# Changing a nanobody's interface with a HypC-family chaperone

The nanobody covered a patch of strands and loops on a HypC/HybG/HupF family hydrogenase formation chaperone from Pseudomonadota. This surface mixed aliphatic and aromatic side chains with polar groups, charges and exposed backbone. All structures and binding effects described here were computed, not measured.

Target sequence: MCLAVPAQIISLDGTLAVAEMSGVKKQIDVTLTPEVVPGDWVVVHVGYALQRIDPLKAQETLAAMRTAGNLGSDAMAAS

Starting nanobody: QVQLQESGGGLVQAGGSLRLSCAASGRTDGILATGWFRQAPGKEREFVAAITSIYGYENYADSVKGRFTISRDNAKNTVYLQMNSLKPEDTAVYYCAAAEFDRGPIKWLYWGQGTQVTVSS

A model of the two together, with the target as the first chain:
């Protein structure tokens, strides 16, 4: 069960980063992924970067989330 | 308070392998991740690898990806770094570190004393 969302690092300031998730910029904590640089992709849970992932994995995950999101949105409308 | 003890360092020929161990003791319940940093003479300390406590997410510096593997044995409170295909550039003091919440932010709060790894050509 995965609650982590792919995000792209835009900028870093110490252990904080601005990351973009689905067009929205948010501040996240990157202490647990110290290797990241701007342009890198991470999975984010509750404001914390947990793992750096490569761009192809990020694209696959985002594509899967869009499909699941469409299905989940339909289910919410039906209920 | 957490105490970390590294072991497994030494002298090895290029292309060889070593396994580092980091044993944690004390109040380990709050550890969010355990990892390895290294510092060569005259250089800044750099990240090597880390593994998260809850989901086991592994992260690696680009310079070691594919050659080093981090793993965890929860029963022993020990994290391992398997270092394969070693290069002279891997020569450094390797430090184990543990990350925890420090009254809000996450910080690498606990550090071992370091273990020397020397890779000869």

Residues are numbered sequentially along each chain, not by an antibody scheme. Of the binder's three recognition loops, CDR2 lay against target Glu35, Leu50, Gln51 and Arg52, while CDR3 met target Thr31, Leu32, Pro34 and Tyr48. Each mutant was made from, and compared with, the best design so far, called the parent.

## Tyr57 to Glu

Binder Tyr57, in CDR2, rested against target Leu50 and Gln51. With Glu in its place, the mutant was expected to be a weaker binder, and the parent was kept. No reliable pose emerged, but a carboxylate was probably a poor substitute for a ring beside leucine.

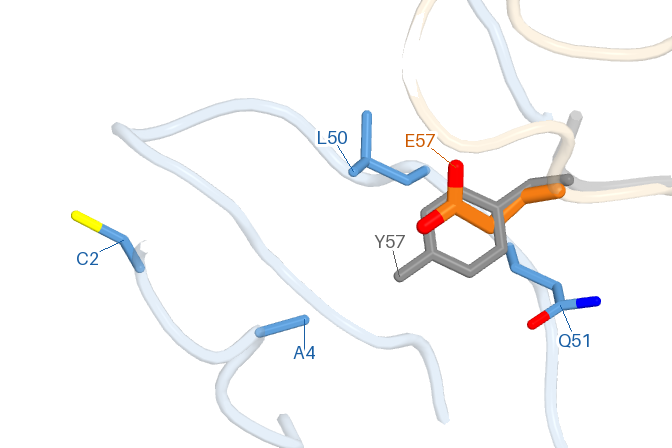
Binder Tyr57 to Glu, with the old side chain in gray, the new in orange, and target Cys2, Ala4, Leu50 and Gln51 in blue. Throughout, dashed lines are the polar contacts of just the one model drawn; the text counts only contacts that most of the models share.

## Ala99 to Leu

Binder Ala99, in CDR3, only grazed target Leu32. Changing it to Leu was expected to give a much weaker binder, so Ala stayed. The mutant could not be placed with confidence; perhaps the site had too little room for a larger side chain.

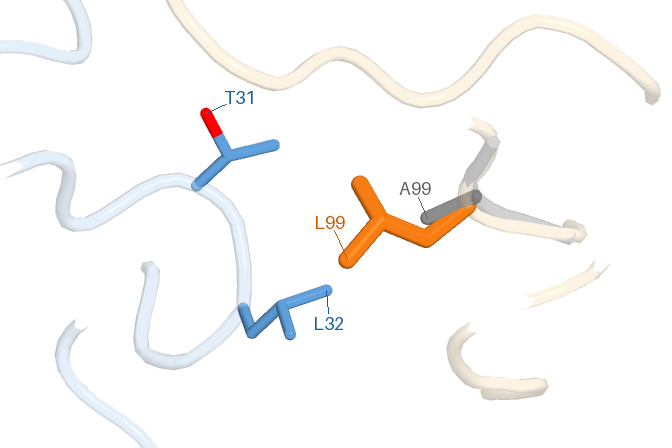
Binder Ala99 to Leu, overlaid on the parent's pose, with target Thr31 and Leu32.

## Leu32 to Ile

The binder's own Leu32, in CDR1, had no consistent contact with the target. The Ile mutant was expected to be a stronger binder and became the parent. Ile32 brushed target Leu32, and binder Ile106 gained packing against target Asp29. With so little direct contact, the benefit may have come from a shift in the neighboring loops.

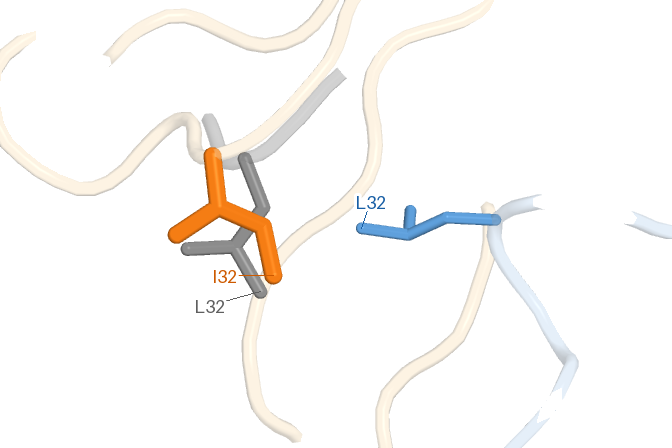
Binder Leu32 to Ile, with the target's Leu32.

## Glu58 to Tyr

Binder Glu58, in CDR2, hydrogen-bonded through its backbone to target Gln51. With Tyr here, the nanobody was expected to be a stronger binder, and the change was carried forward.

Tyr58 kept that bond and also packed against Gln51. Nearby, binder Tyr57 reached target Val43, while binder Asn59 gained contact with target Thr33 and a hydrogen bond to the backbone of target Leu32. The ring probably helped seat this whole stretch of CDR2 more closely.

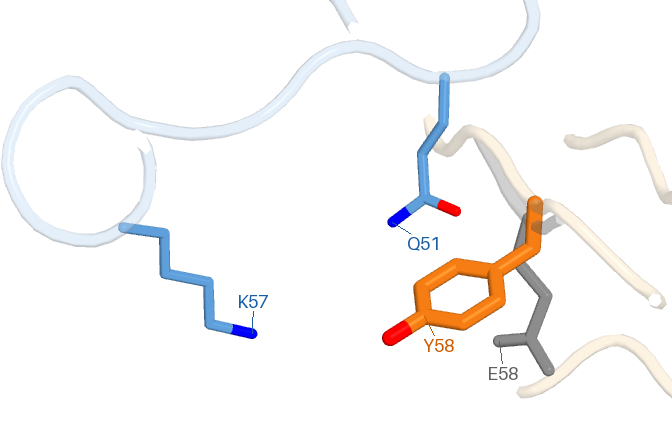
Binder Glu58 to Tyr, with target Gln51 and Lys57.

## Ala33 to Pro

Binder Ala33, in CDR1, lay against target Leu32. A much weaker binder was expected from the change to Pro, and it was dropped. Proline still touched the same leucine, so the contacts did not explain the result. Its constrained ring and missing amide hydrogen may have disturbed the binder's backbone.

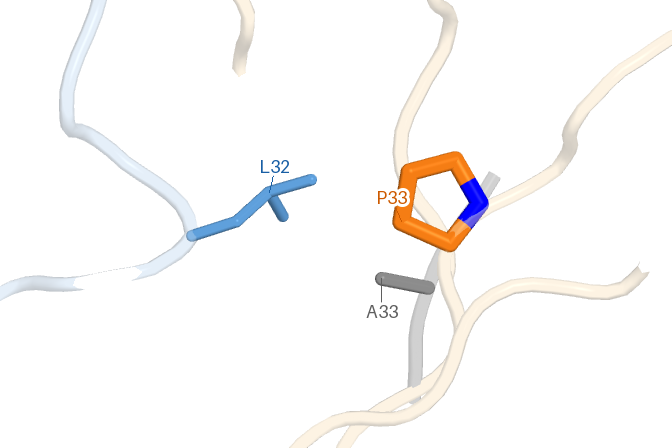
Binder Ala33 to Pro, with target Leu32.

## Ile106 to Lys

Binder Ile106, in CDR3, nestled among target Asp29, Thr31, Leu32 and Tyr48, its backbone hydrogen-bonded to the first two. The Lys mutant was expected to be a far weaker binder and was set aside. Its pose was uncertain. Despite the nearby aspartate, a flexible, charged chain probably suited this partly nonpolar site poorly.

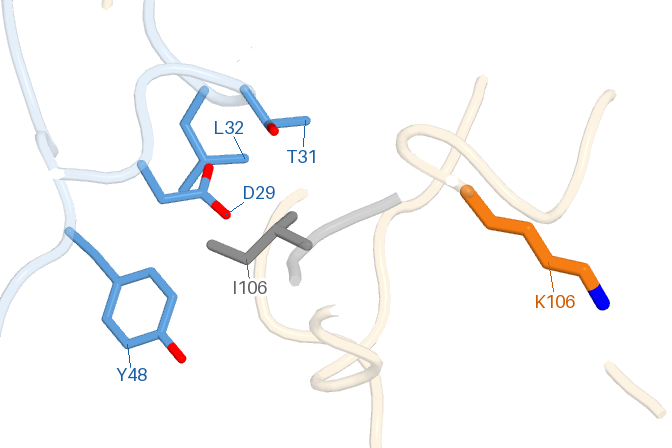
Binder Ile106 to Lys, overlaid on the parent's pose, with target Asp29, Thr31, Leu32 and Tyr48.

## Ile106 to Ser

Ser replaced the same binder isoleucine, which packed against target Asp29, Thr31, Leu32 and Tyr48. This mutant was expected to be a much weaker binder, leaving the parent in place. No dependable pose was found. Serine likely offered too little hydrocarbon to cover the leucine and tyrosine.

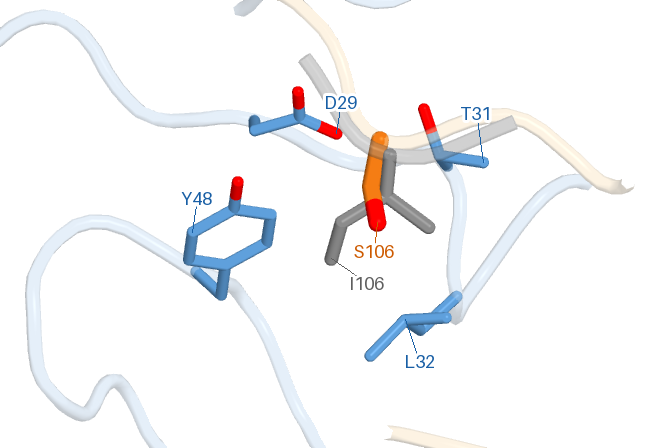
Binder Ile106 to Ser, with target Asp29, Thr31, Leu32 and Tyr48.

## Trp108 to Ser

Binder Trp108, in CDR3, leaned on target Leu32 and hydrogen-bonded to the backbone of target Thr31. Changing it to Ser was expected to make a far weaker binder, so Trp was retained. The mutant's placement was unresolved, but a small hydroxyl side chain presumably could not replace the broad indole ring.

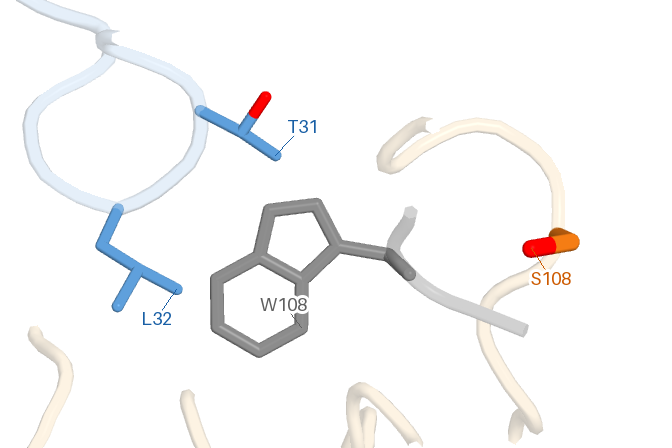
Binder Trp108 to Ser, overlaid on the parent's pose, with target Thr31 and Leu32.

## Tyr57 to Lys

Binder Tyr57, now touching target Val43, Leu50 and Gln51, was changed to Lys. The expectation was a much weaker binder, and the parent stood. There was no trustworthy pose. Since both charges had fared poorly here, loss of the ring's nonpolar packing seemed a likelier cause than the sign of the charge.

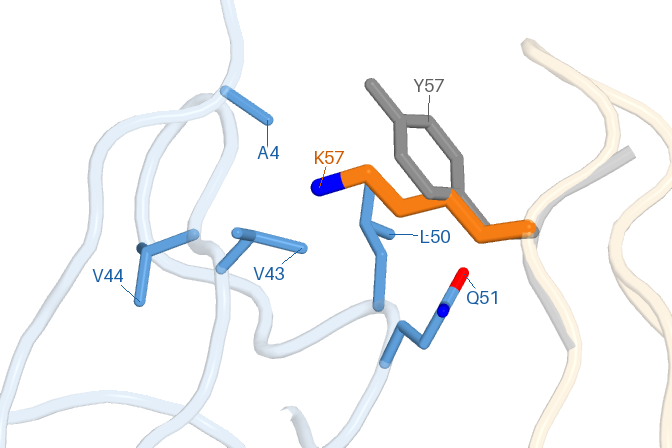
Binder Tyr57 to Lys, overlaid on the parent's pose, with target Ala4, Val43, Val44, Leu50 and Gln51.

## Ala99 to Phe

Binder Ala99, in glancing contact with target Leu32, was changed to Phe. The mutant was expected to be a far weaker binder and was not kept.

The ring packed against target Thr31, Leu32 and Tyr48, but backbone hydrogen bonds were lost from binder Gly104 to target Tyr48 and from binder Ile106 to target Asp29 and Thr31. Added bulk probably displaced CDR3, which would also fit the Leu result. New contacts can cost a loop its existing ones.

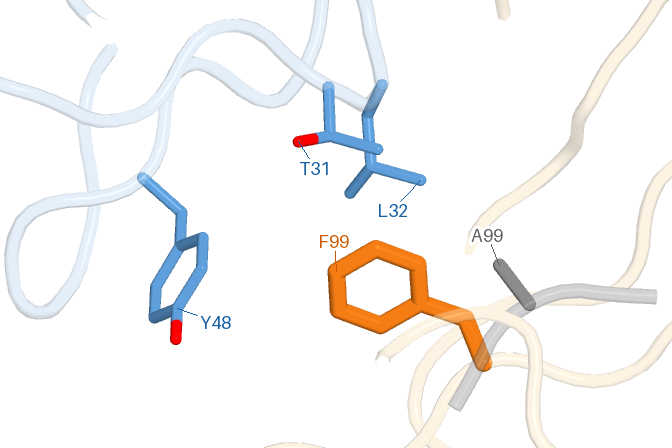
Binder Ala99 to Phe, with target Thr31, Leu32 and Tyr48.

## Asn59 to Leu

Binder Asn59, in CDR2, hydrogen-bonded to the target backbone at Leu32, Leu50 and Arg52, and touched target Thr33 and Gln51. With Leu substituted, a much weaker binder was expected, so Asn remained. The complex could not be modelled confidently. Leucine is similar in size but lacks the amide, suggesting that hydrogen bonding was what mattered.

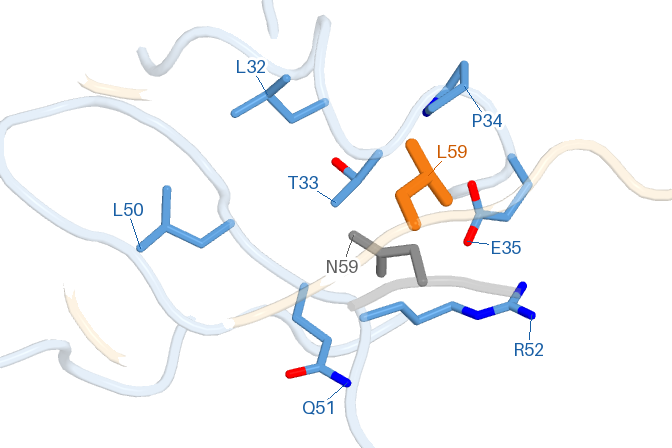
Binder Asn59 to Leu, with target Leu32, Thr33, Pro34, Glu35, Leu50, Gln51 and Arg52.

## Ala33 to Leu

Leu replaced binder Ala33, which sat against target Leu32. This mutant was expected to be a far weaker binder and was discarded. It had no well-defined pose. Although leucine matched its neighbor's nonpolar chemistry, it may have overfilled the space.

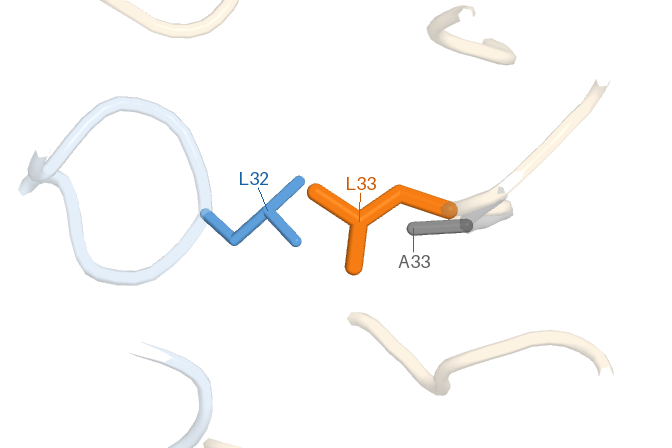
Binder Ala33 to Leu, overlaid on the parent's pose, with target Leu32.

## Ala33 to Val

Val was next put in place of binder Ala33, beside target Leu32. It too was expected to give a much weaker binder, and Ala was kept. No reliable pose resulted. Together, Pro, Leu and Val suggested that this position tolerated little beyond a methyl group.

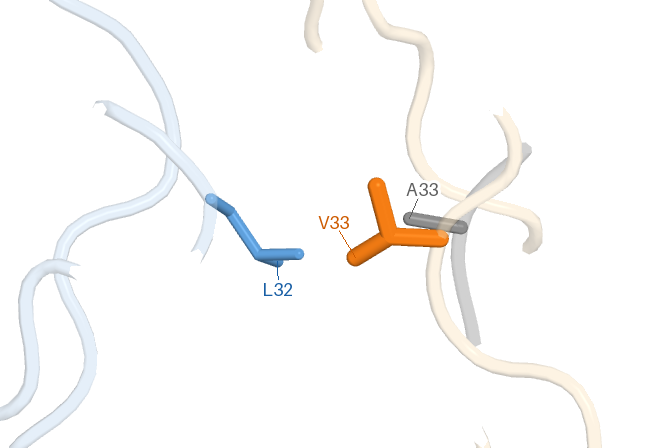
Binder Ala33 to Val, overlaid on the parent's pose, with target Leu32.

## Ile106 to Trp

Binder Ile106, lying among target Asp29, Thr31, Leu32 and Tyr48, was changed to Trp. A far weaker binder was expected, and the parent was unchanged. The mutant could not be positioned with confidence. Hydrophobicity alone seemed insufficient, perhaps because the large, flat ring did not fit.

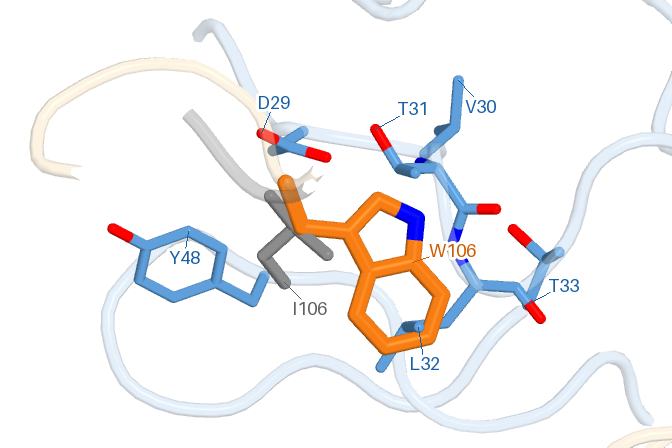
Binder Ile106 to Trp, overlaid on the parent's pose, with target Asp29, Val30, Thr31, Leu32, Thr33 and Tyr48.

## Ile106 to Asn

Asn took the place of binder Ile106 against target Asp29, Thr31, Leu32 and Tyr48. The result was expected to be a much weaker binder and was dropped. Its pose remained uncertain. The polar amide may have had to shed water without finding suitable partners.

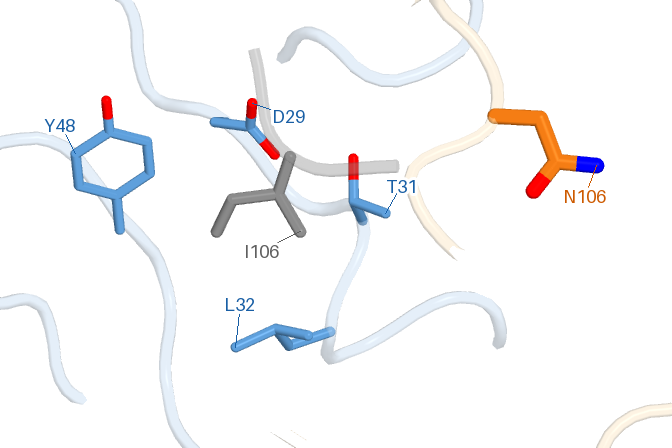
Binder Ile106 to Asn, overlaid on the parent's pose, with target Asp29, Thr31, Leu32 and Tyr48.

## Ile106 to Thr

Binder Ile106, with those same target neighbors, was changed to Thr, which shares its branched beta carbon. This mutant was expected to be a far weaker binder, so Ile stayed. No convincing pose emerged. Branching was apparently not enough, and the changes here collectively pointed to a need for both isoleucine's shape and its nonpolar surface.

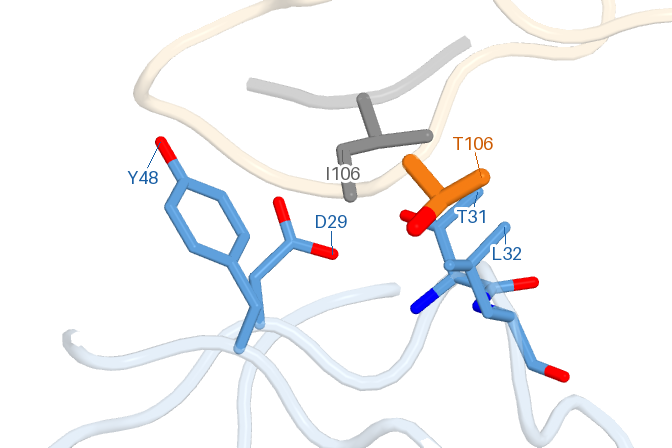
Binder Ile106 to Thr, overlaid on the parent's pose, with target Asp29, Thr31, Leu32 and Tyr48.

## Ala50 to Leu

Binder Ala50, in CDR2, made no lasting contact with the target. Changing it to Leu was expected to yield a stronger binder, and this mutant became the parent. The new side chain reached target Leu32 and packed against it. Unlike binder Ala33 and Ala99, which already touched that leucine, Ala50 probably bordered a gap that a longer nonpolar chain could fill.

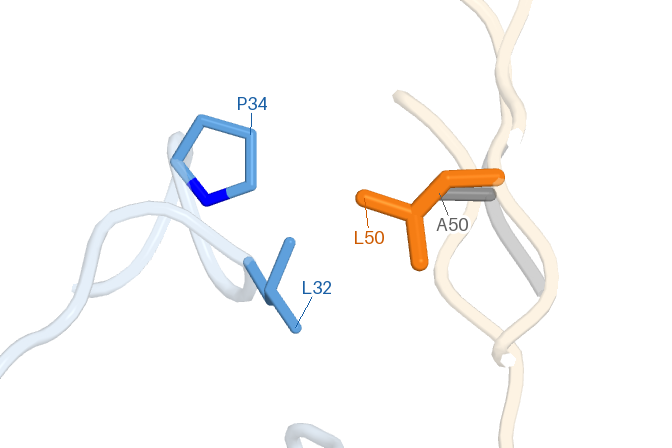
Binder Ala50 to Leu, with target Leu32 and Pro34.

## Trp108 to Asn

In this parent, binder Trp108 rested on target Leu32 without its earlier hydrogen bond. The Asn mutant was expected to be a much weaker binder and was set aside. It lacked a dependable pose. As with Ser, losing the ring's nonpolar cover was the likely cost.

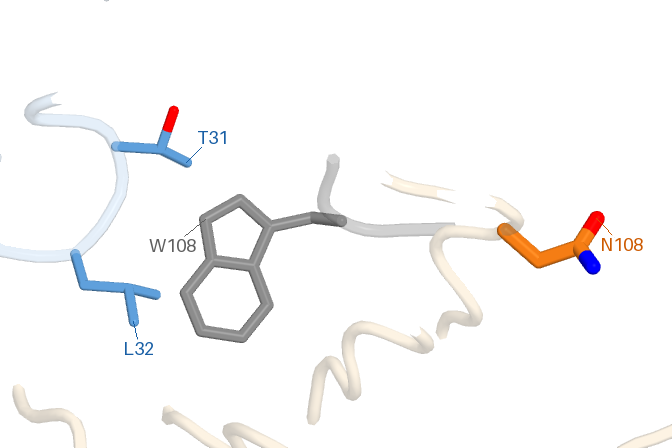
Binder Trp108 to Asn, overlaid on the parent's pose, with target Thr31 and Leu32.

## Tyr58 to Thr

Binder Tyr58 met target Gln51 through both packing and a backbone hydrogen bond. With Thr there, the nanobody was expected to be a far weaker binder, and Tyr was retained. Thr58 kept the bond but lost the packing. Glu had likewise offered only the bond, supporting the inference that the ring supplied the advantage.

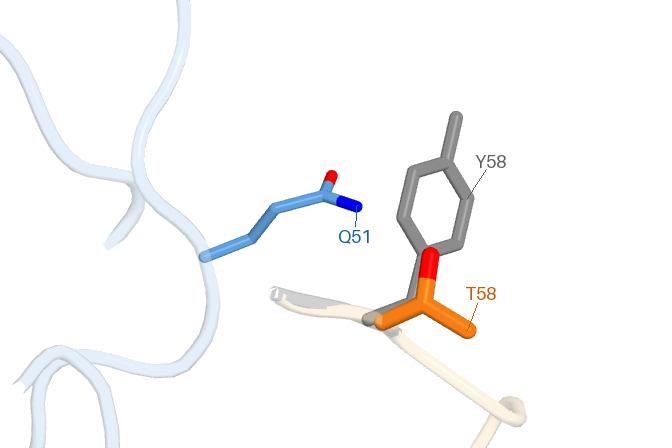
Binder Tyr58 to Thr, with target Gln51.

## Leu32 to Ile, Ala50 to Leu and Glu58 to Tyr together

The best design carried these three binder changes. It was expected to be a much stronger binder than the starting nanobody, and its interface was modelled with confidence.

Final sequence: QVQLQESGGGLVQAGGSLRLSCAASGRTDGIIATGWFRQAPGKEREFVALITSIYGYYNYADSVKGRFTISRDNAKNTVYLQMNSLKPEDTAVYYCAAAEFDRGPIKWLYWGQGTQVTVSS

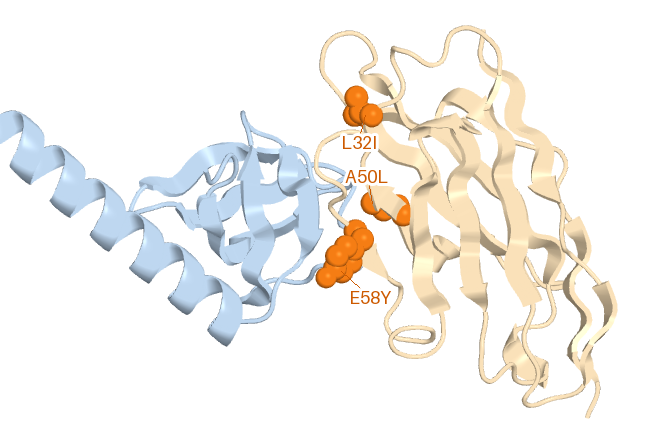
The whole final complex, with the target in pale blue, the binder in pale orange, and the changed binder side chains Ile32, Leu50 and Tyr58 as orange spheres.

## What this target wants from a binder

The predictions favored a fitted nonpolar enclosure around target Leu32, formed by binder Ala33, Leu50, Ile106 and Trp108. Each binder position preferred its own size: small at 33 and nearby 99, a longer aliphatic chain at 50, isoleucine at 106 and a broad ring at 108. Ile was also preferred to Leu at binder position 32, on the rim.

In CDR2, they favored a ring at 57 against target Val43, Leu50 and Gln51, another at 58 against Gln51, and the Asn59 amide bonded to the target backbone. In CDR3, they favored preserving the backbone bonds of Gly104 and Ile106. Binder Phe47 on target Pro34, binder Phe101 on target Tyr48 and the salt bridge from binder Asp62 to target Arg52 also belonged to the interface, but were never varied.

The binder changes to avoid, according to the predictions, were added bulk at 33 or 99, proline at 33, charge at 57, loss of the ring at 58 or 108, loss of the amide at 59, and polar, charged or oversized side chains at 106.